User: The target is a GxxExxY protein from Bacteroidota.

Target sequence: MKTENKIQYLTYLDVRIYDQHLMLIEAKGYSEHERPGVPKLVPAHQIGHRSKERILELDFINQPVGDSKKEKVTFDIKIVIDLGKLPDNLMGVKVIAEENADIILI

Starting minibinder: MEVEAVVRVDDDTLVDVHGTLTVGRDADGRLVRDLRARVRQRDRDDPYDDRDEFLDAVLTVLARRLLEEFGGPVRARVTLER

Predicted complex (target, then binder):
Amino acid sequence: MKTENKIQYLTYLDVRIYDQHLMLIEAKGYSEHERPGVPKLVPAHQIGHRSKERILELDFINQPVGDSKKEKVTFDIKIVIDLGKLPDNLMGVKVIAEENADIILI
Amino acid sequence: MEVEAVVRVDDDTLVDVHGTLTVGRDADGRLVRDLRARVRQRDRDDPYDDRDEFLDAVLTVLARRLLEEFGGPVRARVTLER
């Protein structure tokens, strides 16, 4: 279940780079009617899908745990990415939720 | 500052944009233009087969225009309206 479990709304996105080798991405959001689960930021499989722009594109998804009733659920995740494993000349980060999307151009 | 605009994101796709443009700081302390907008495609019930495609297209155009206008770091968040 890849992009099917998009988190509904992204409410916070922050991107930090340390010593030009690590990138920390922090995302927060919520879904109004969702099962509680583990939030994830997963590649849309097209890092730099426009080579000119070189934008890391991530889907903000929920991986439900159990079969709890749907309710309002908040999500908070941080990931660290080694910049050496990304395309040279990265221009930005894009995070896509179900109802909105956020971009930061570096 | 409130922003109202109509932007073209593709061939015949016009998008109504209503939002707020503010000045913030990024993680390095640099001043950043930050657009928070609600967007809706004009004159169509279903602008794209995929909401992700629409959001991606609108976000890209808006971010690029902000970069061209201000020349500095920019960020944007677009939310589907209706």

All structures and binding changes here are computed predictions, not measurements.

The first trial gives the binder tryptophan in place of Asp56, which salt-bridges target Lys94, and tyrosine in place of Arg77, which contacts target Thr11 and Asp102. Would it be predicted to lose grip?

Reply: Yes, badly, and no reliable binding pose emerges. Bulkier rings or lost salt bridges could be responsible. The starting design remains the reference.

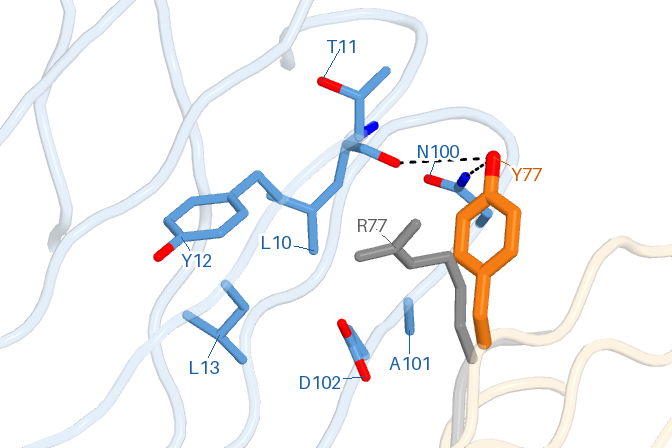
Tyrosine (orange) in place of binder Arg77 (gray), near target Thr11 and Asp102 (blue). Only one of the repeated predictions is pictured each time, with dashes for its possible hydrogen bonds; the discussion ignores those that don't recur across predictions.

User: Could glutamine in place of Asp28, which has no stable target contact, and lysine in place of Leu80, which pairs backbones with target Glu99, weaken the interaction?

Reply: Unlikely; they should strengthen it, and both enter the reference. Lys80 keeps the pairing, Gln28 stays uninvolved, and binder Asp52 gains a hydrogen bond to target Thr3. A positive charge may suit acidic Glu98 and Glu99 on the target, though neither substitution is isolated.

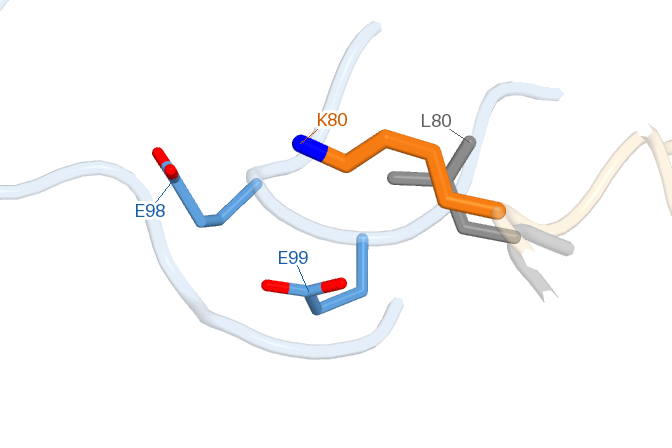
Lysine in place of binder Leu80, near target Glu98 and Glu99.

User: Next come aspartate in place of Val74, valine in place of Arg77 and tyrosine in place of Lys80. The old residues touch target Leu105, Asp102 and Glu99, respectively. Keep or toss?

Reply: Toss; predicted binding falls sharply, with no dependable pose. A charge against hydrophobic Leu105 is one suspect among the three.

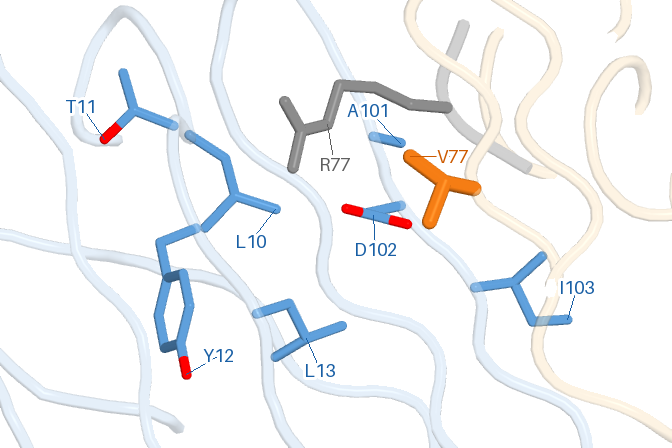
Valine in place of binder Arg77, overlaid on the reference pose near target Thr11 and Asp102.

User: Binder Thr60 hydrogen-bonds to target Lys94, and Arg82 salt-bridges target Glu99. Do valine in place of Thr60 and glutamine in place of Arg82 leave binding unchanged?

Reply: No, predicted binding goes far down, and the pose is uncertain. Valine lacks the hydroxyl and glutamine the charge, so either loss could matter.

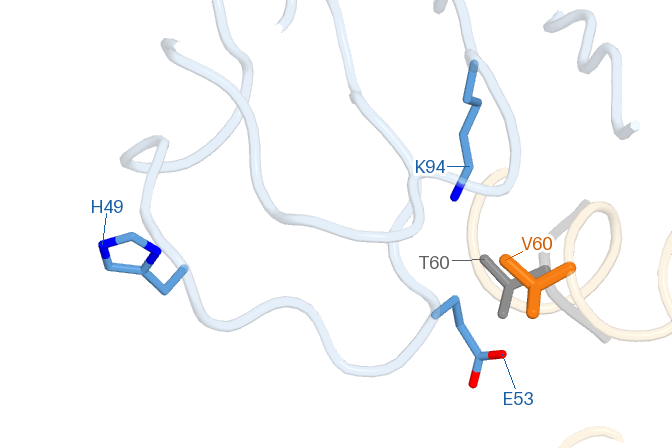
Valine in place of binder Thr60, near target Glu53 and Lys94.

User: Do lysine in place of binder Glu53, which grazes target Gln46, and lysine in place of Arg77, beside target Thr11 and Asp102, make the binder less effective?

Reply: Yes, much less, in the prediction. Lys53 finds no lasting partner. Lys77 reaches the backbone of target Leu10 and touches Asp102 without a salt bridge. New salt bridges appear elsewhere, so the contacts don't readily explain the drop.

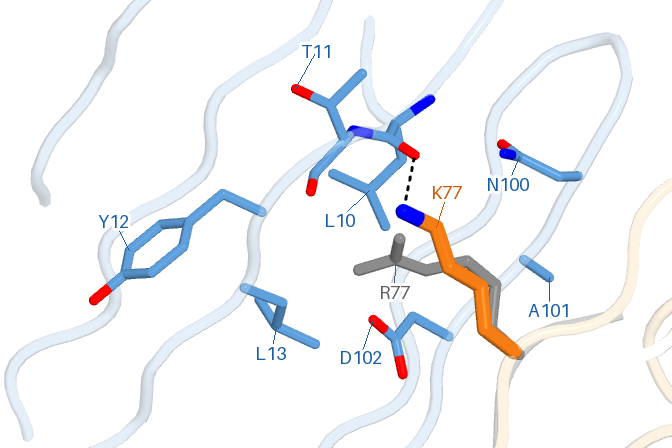
Lysine in place of binder Arg77, near target Leu10, Thr11 and Asp102.

User: Binder Asp56 bonds to target Gln46 and Lys94, and Ala76 pairs backbones with target Ile103. With glutamate in place of Asp56 and isoleucine in place of Ala76, would the grip loosen?

Reply: Yes, it is predicted to loosen greatly. Glu56 loses the Gln46 bond and Lys94 salt bridge and presses against target Glu57. Ile76 packs against Ile103 while binder Ala63 loses it, which suggests crowding.

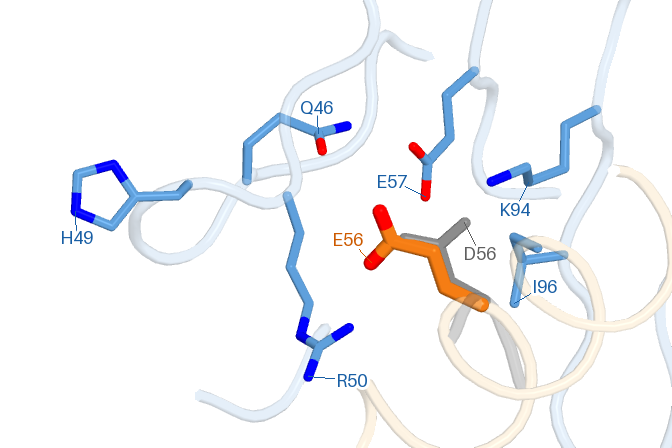
Glutamate in place of binder Asp56, near target Gln46, Glu57 and Lys94.

User: Consider leucine in place of binder Glu53, glutamine in place of Leu55 and alanine in place of Leu59. Glu53 skims target Gln46, Leu55 lies against target Glu99 to Ala101, and Leu59 against target Lys94 and Ala101 to Ile103. Could this weaken the interaction?

Reply: Yes, it likely weakens it severely. Leu53 holds no contact, Gln55 bonds to the backbone of target Ala97, and Ala59 only brushes Ile103. Losing Leu59's broad nonpolar packing is a plausible cause.

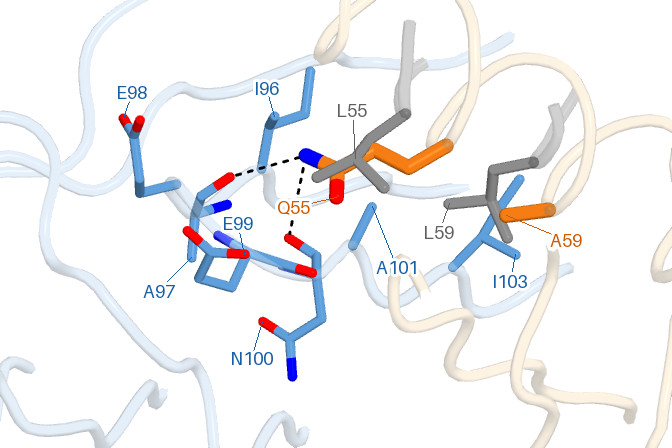
Glutamine in place of binder Leu55 and alanine in place of Leu59, near target Ala97, Ala101 and Ile103.

User: Now take leucine in place of Arg30, tyrosine in place of Asp52 and glycine in place of Ala63. The originals respectively graze target Ile106, bond to Thr3 and rest on Ile103. Keep or toss?

Reply: Toss; modelled binding is far worse, with no trustworthy pose. Glycine may destabilize the helix, or tyrosine may fit poorly.

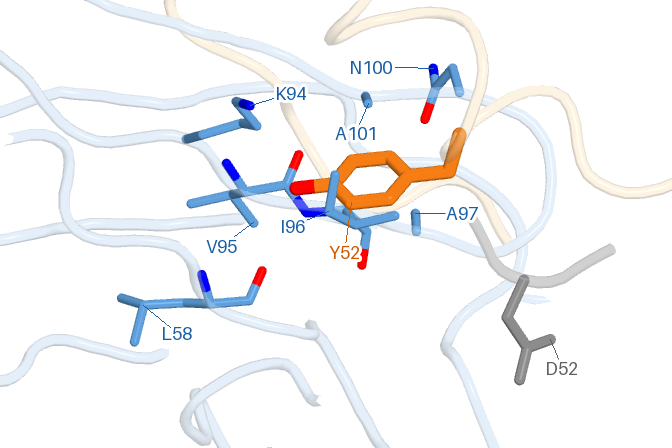
Tyrosine in place of binder Asp52, overlaid on the reference pose near target Ile96 and Ala97.

User: Does glutamate in place of Asp56 alone, at the contact with target Gln46 and Lys94, leave binding unchanged?

Reply: No, predicted binding goes down, so it is dropped. The Lys94 salt bridge survives, but the Gln46 bond goes, and the longer acid lies against target Glu57, probably adding repulsion. The earlier pair fared worse, suggesting that Ile76 added harm.

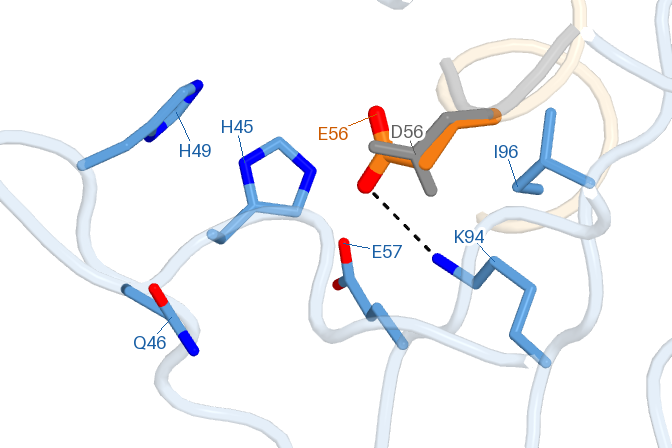
Glutamate in place of binder Asp56, near target Gln46, Glu57 and Lys94.

User: Binder His18 has no regular partner, while Leu55 and Lys80 both touch target Glu99. Do aspartate in place of His18, phenylalanine in place of Leu55 and leucine in place of Lys80 make it less effective?

Reply: Yes, far less, as modelled. Asp18 stays uninvolved and Phe55 keeps leucine's contacts, but Leu80 retains only the backbone pairing. Binder Asp52 also loses its bond to target Thr3. The blame can't be apportioned.

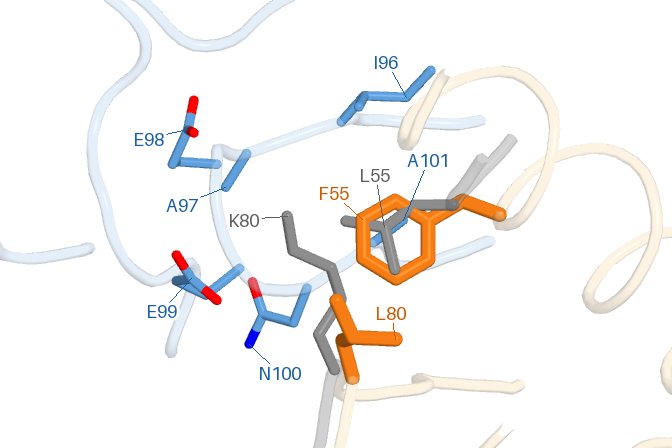
Phenylalanine in place of binder Leu55 and leucine in place of Lys80, near target Glu99 to Ala101.

User: With arginine in place of Lys80, which pairs with and leans on target Glu99, would the binder lose grip?

Reply: No, its predicted grip stays about the same. Arginine salt-bridges Glu99 and bonds to the backbone of target Glu98 without evident gain. Either positive residue seems to serve, and the reference keeps lysine.

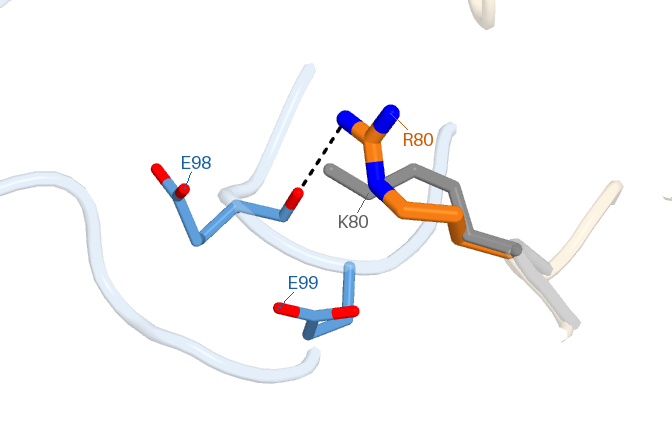
Arginine in place of binder Lys80, near target Glu98 and Glu99.

User: Could serine in place of Asp56, which bonds to target Gln46 and Lys94 and sits near Glu57, weaken the interaction?

Reply: Unlikely; it should strengthen it, and this becomes the reference. Ser56 hydrogen-bonds to both Glu57 and Lys94. A small neutral hydroxyl probably relieves the repulsion that either acid meets at Glu57.

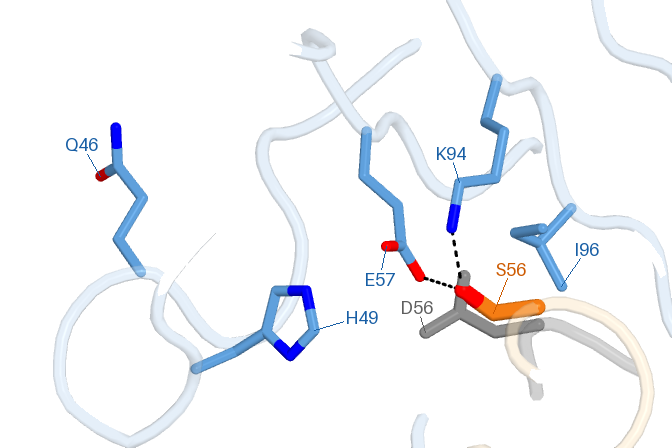
Serine in place of binder Asp56, near target Glu57 and Lys94.

User: Tyrosine in place of Phe70, which makes no persistent target contact: keep or toss?

Reply: Either; predicted binding hardly moves. Tyrosine also stays clear of the target, which likely explains it. The reference keeps phenylalanine.

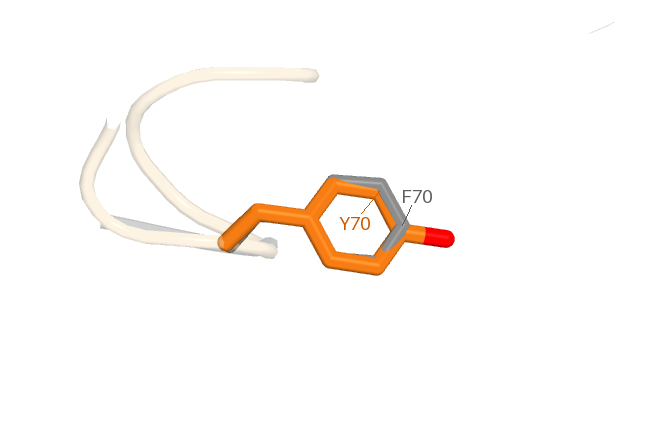
Tyrosine in place of binder Phe70, with no target residue close enough to draw.

User: Does histidine in place of Val78, which pairs backbones with target Ala101, leave binding unchanged?

Reply: No, computed binding plunges, and no convincing pose remains. Valine favors strands, and a larger polar ring may disrupt this strand's packing and hence its pairing.

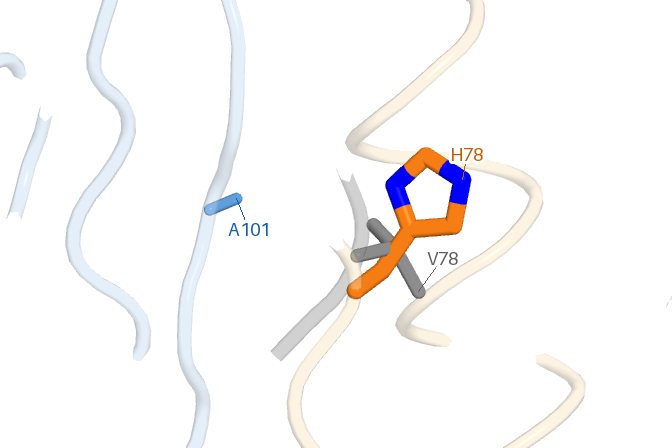
Histidine in place of binder Val78, near target Ala101.

User: Binder Leu55 rests on target Glu99 to Ala101, Leu67 on Leu105, and Thr79 on Asn100. Do glutamate in place of Leu55, lysine in place of Leu67 and valine in place of Thr79 make it less effective?

Reply: Yes, the prediction is far worse and the pose unresolved. Charges at leucine packing sites are plausible culprits, though none is isolated.

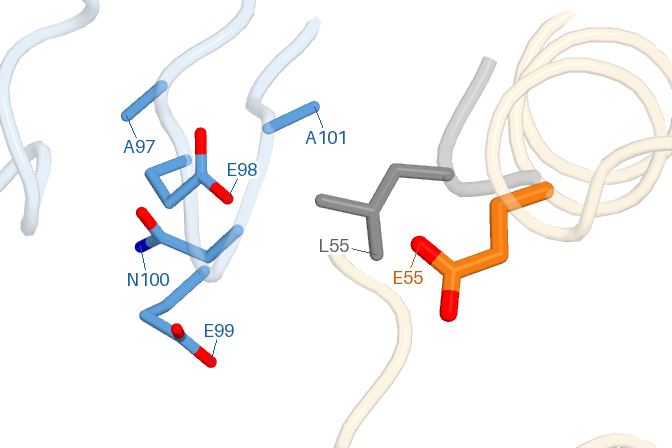
Glutamate in place of binder Leu55, near target Glu99 to Ala101.

User: Binder Arg75 contacts target Leu13, Asp102 and Ile104, and Lys80 contacts target Glu98 and Glu99. With tyrosine in place of Arg75 and histidine in place of Lys80, would the grip loosen?

Reply: Yes, a large loss is predicted. Tyr75 keeps only the Ile104 packing, and His80 only the Glu99 backbone pairing. Removing positive charge beside target acids may be the cost.

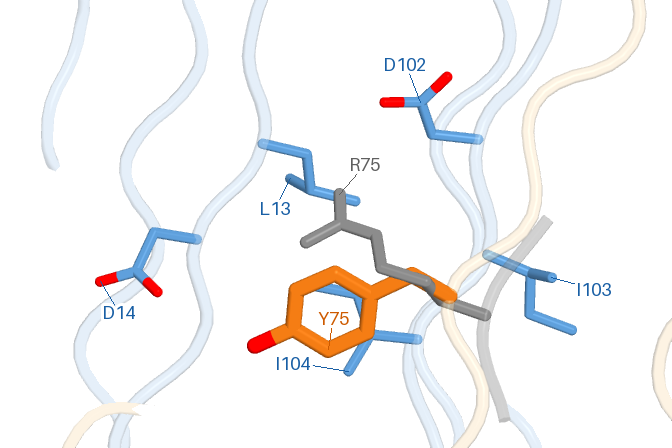
Tyrosine in place of binder Arg75, near target Leu13, Asp102 and Ile104.

User: Consider aspartate in place of Thr60, leucine in place of Gly72 and leucine in place of Arg77. Thr60 bonds to target Lys94, Gly72 has no firm contact, and Arg77 touches target Thr11 and Asp102. Could this weaken the interaction?

Reply: Unlikely; it should strengthen it, and all three are kept. Asp60 salt-bridges Lys94, Leu72 packs against target Leu105 and Ile106, and Leu77 against target Asn100 and Asp102. Charge pairing and added nonpolar contact may both help, but no substitution earns sole credit. Arg77's salt bridge appears dispensable here.

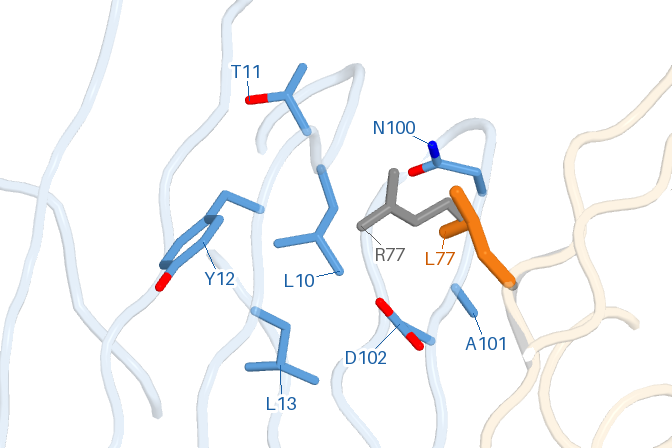
Leucine in place of binder Arg77, near target Asn100 and Asp102.

User: Which design is best overall, and what does this target want?

Reply: That last variant, predicted to bind far better than the start, with a confident pose. It carries Gln28, Ser56, Asp60, Leu72, Leu77 and Lys80.

Final sequence: MEVEAVVRVDDDTLVDVHGTLTVGRDAQGRLVRDLRARVRQRDRDDPYDDRDEFLSAVLDVLARRLLEEFGLPVRALVTKER

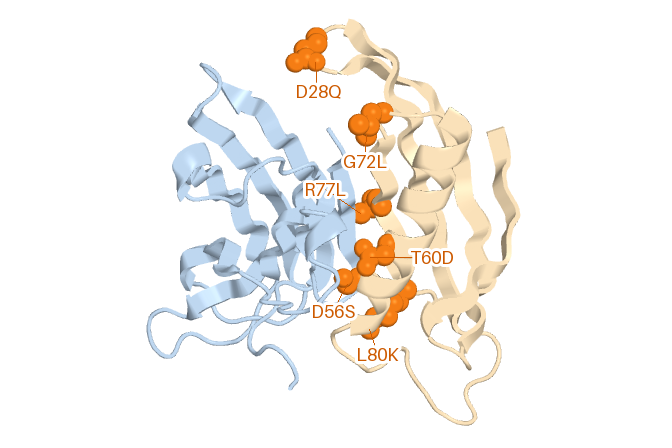
The final complex, with the target pale blue, the binder pale orange and substituted side chains as orange spheres.

The predictions favor a binder strand pairing with target Glu99 to Leu105 through positions 74, 76, 78 and 80, with valine at 74 and 78 and alanine at 76. Alongside it, Leu55, Leu59, Ala63, Leu67, Leu72 and Leu77 supply nonpolar packing.

They also favor matched polar partners: a small hydroxyl at binder 56 for target Glu57 and Lys94, aspartate at 60 for Lys94, Asp52 for target Thr3 and Lys6, Arg75 for target Asp102, and positive residues at 80 and 82 near target Glu99.

They argue against an acid at 56, especially glutamate, and against histidine at 78. Less certainly, since these came in combinations, avoid bulk at 76, shrinking Leu59, and charges at the nonpolar packing sites.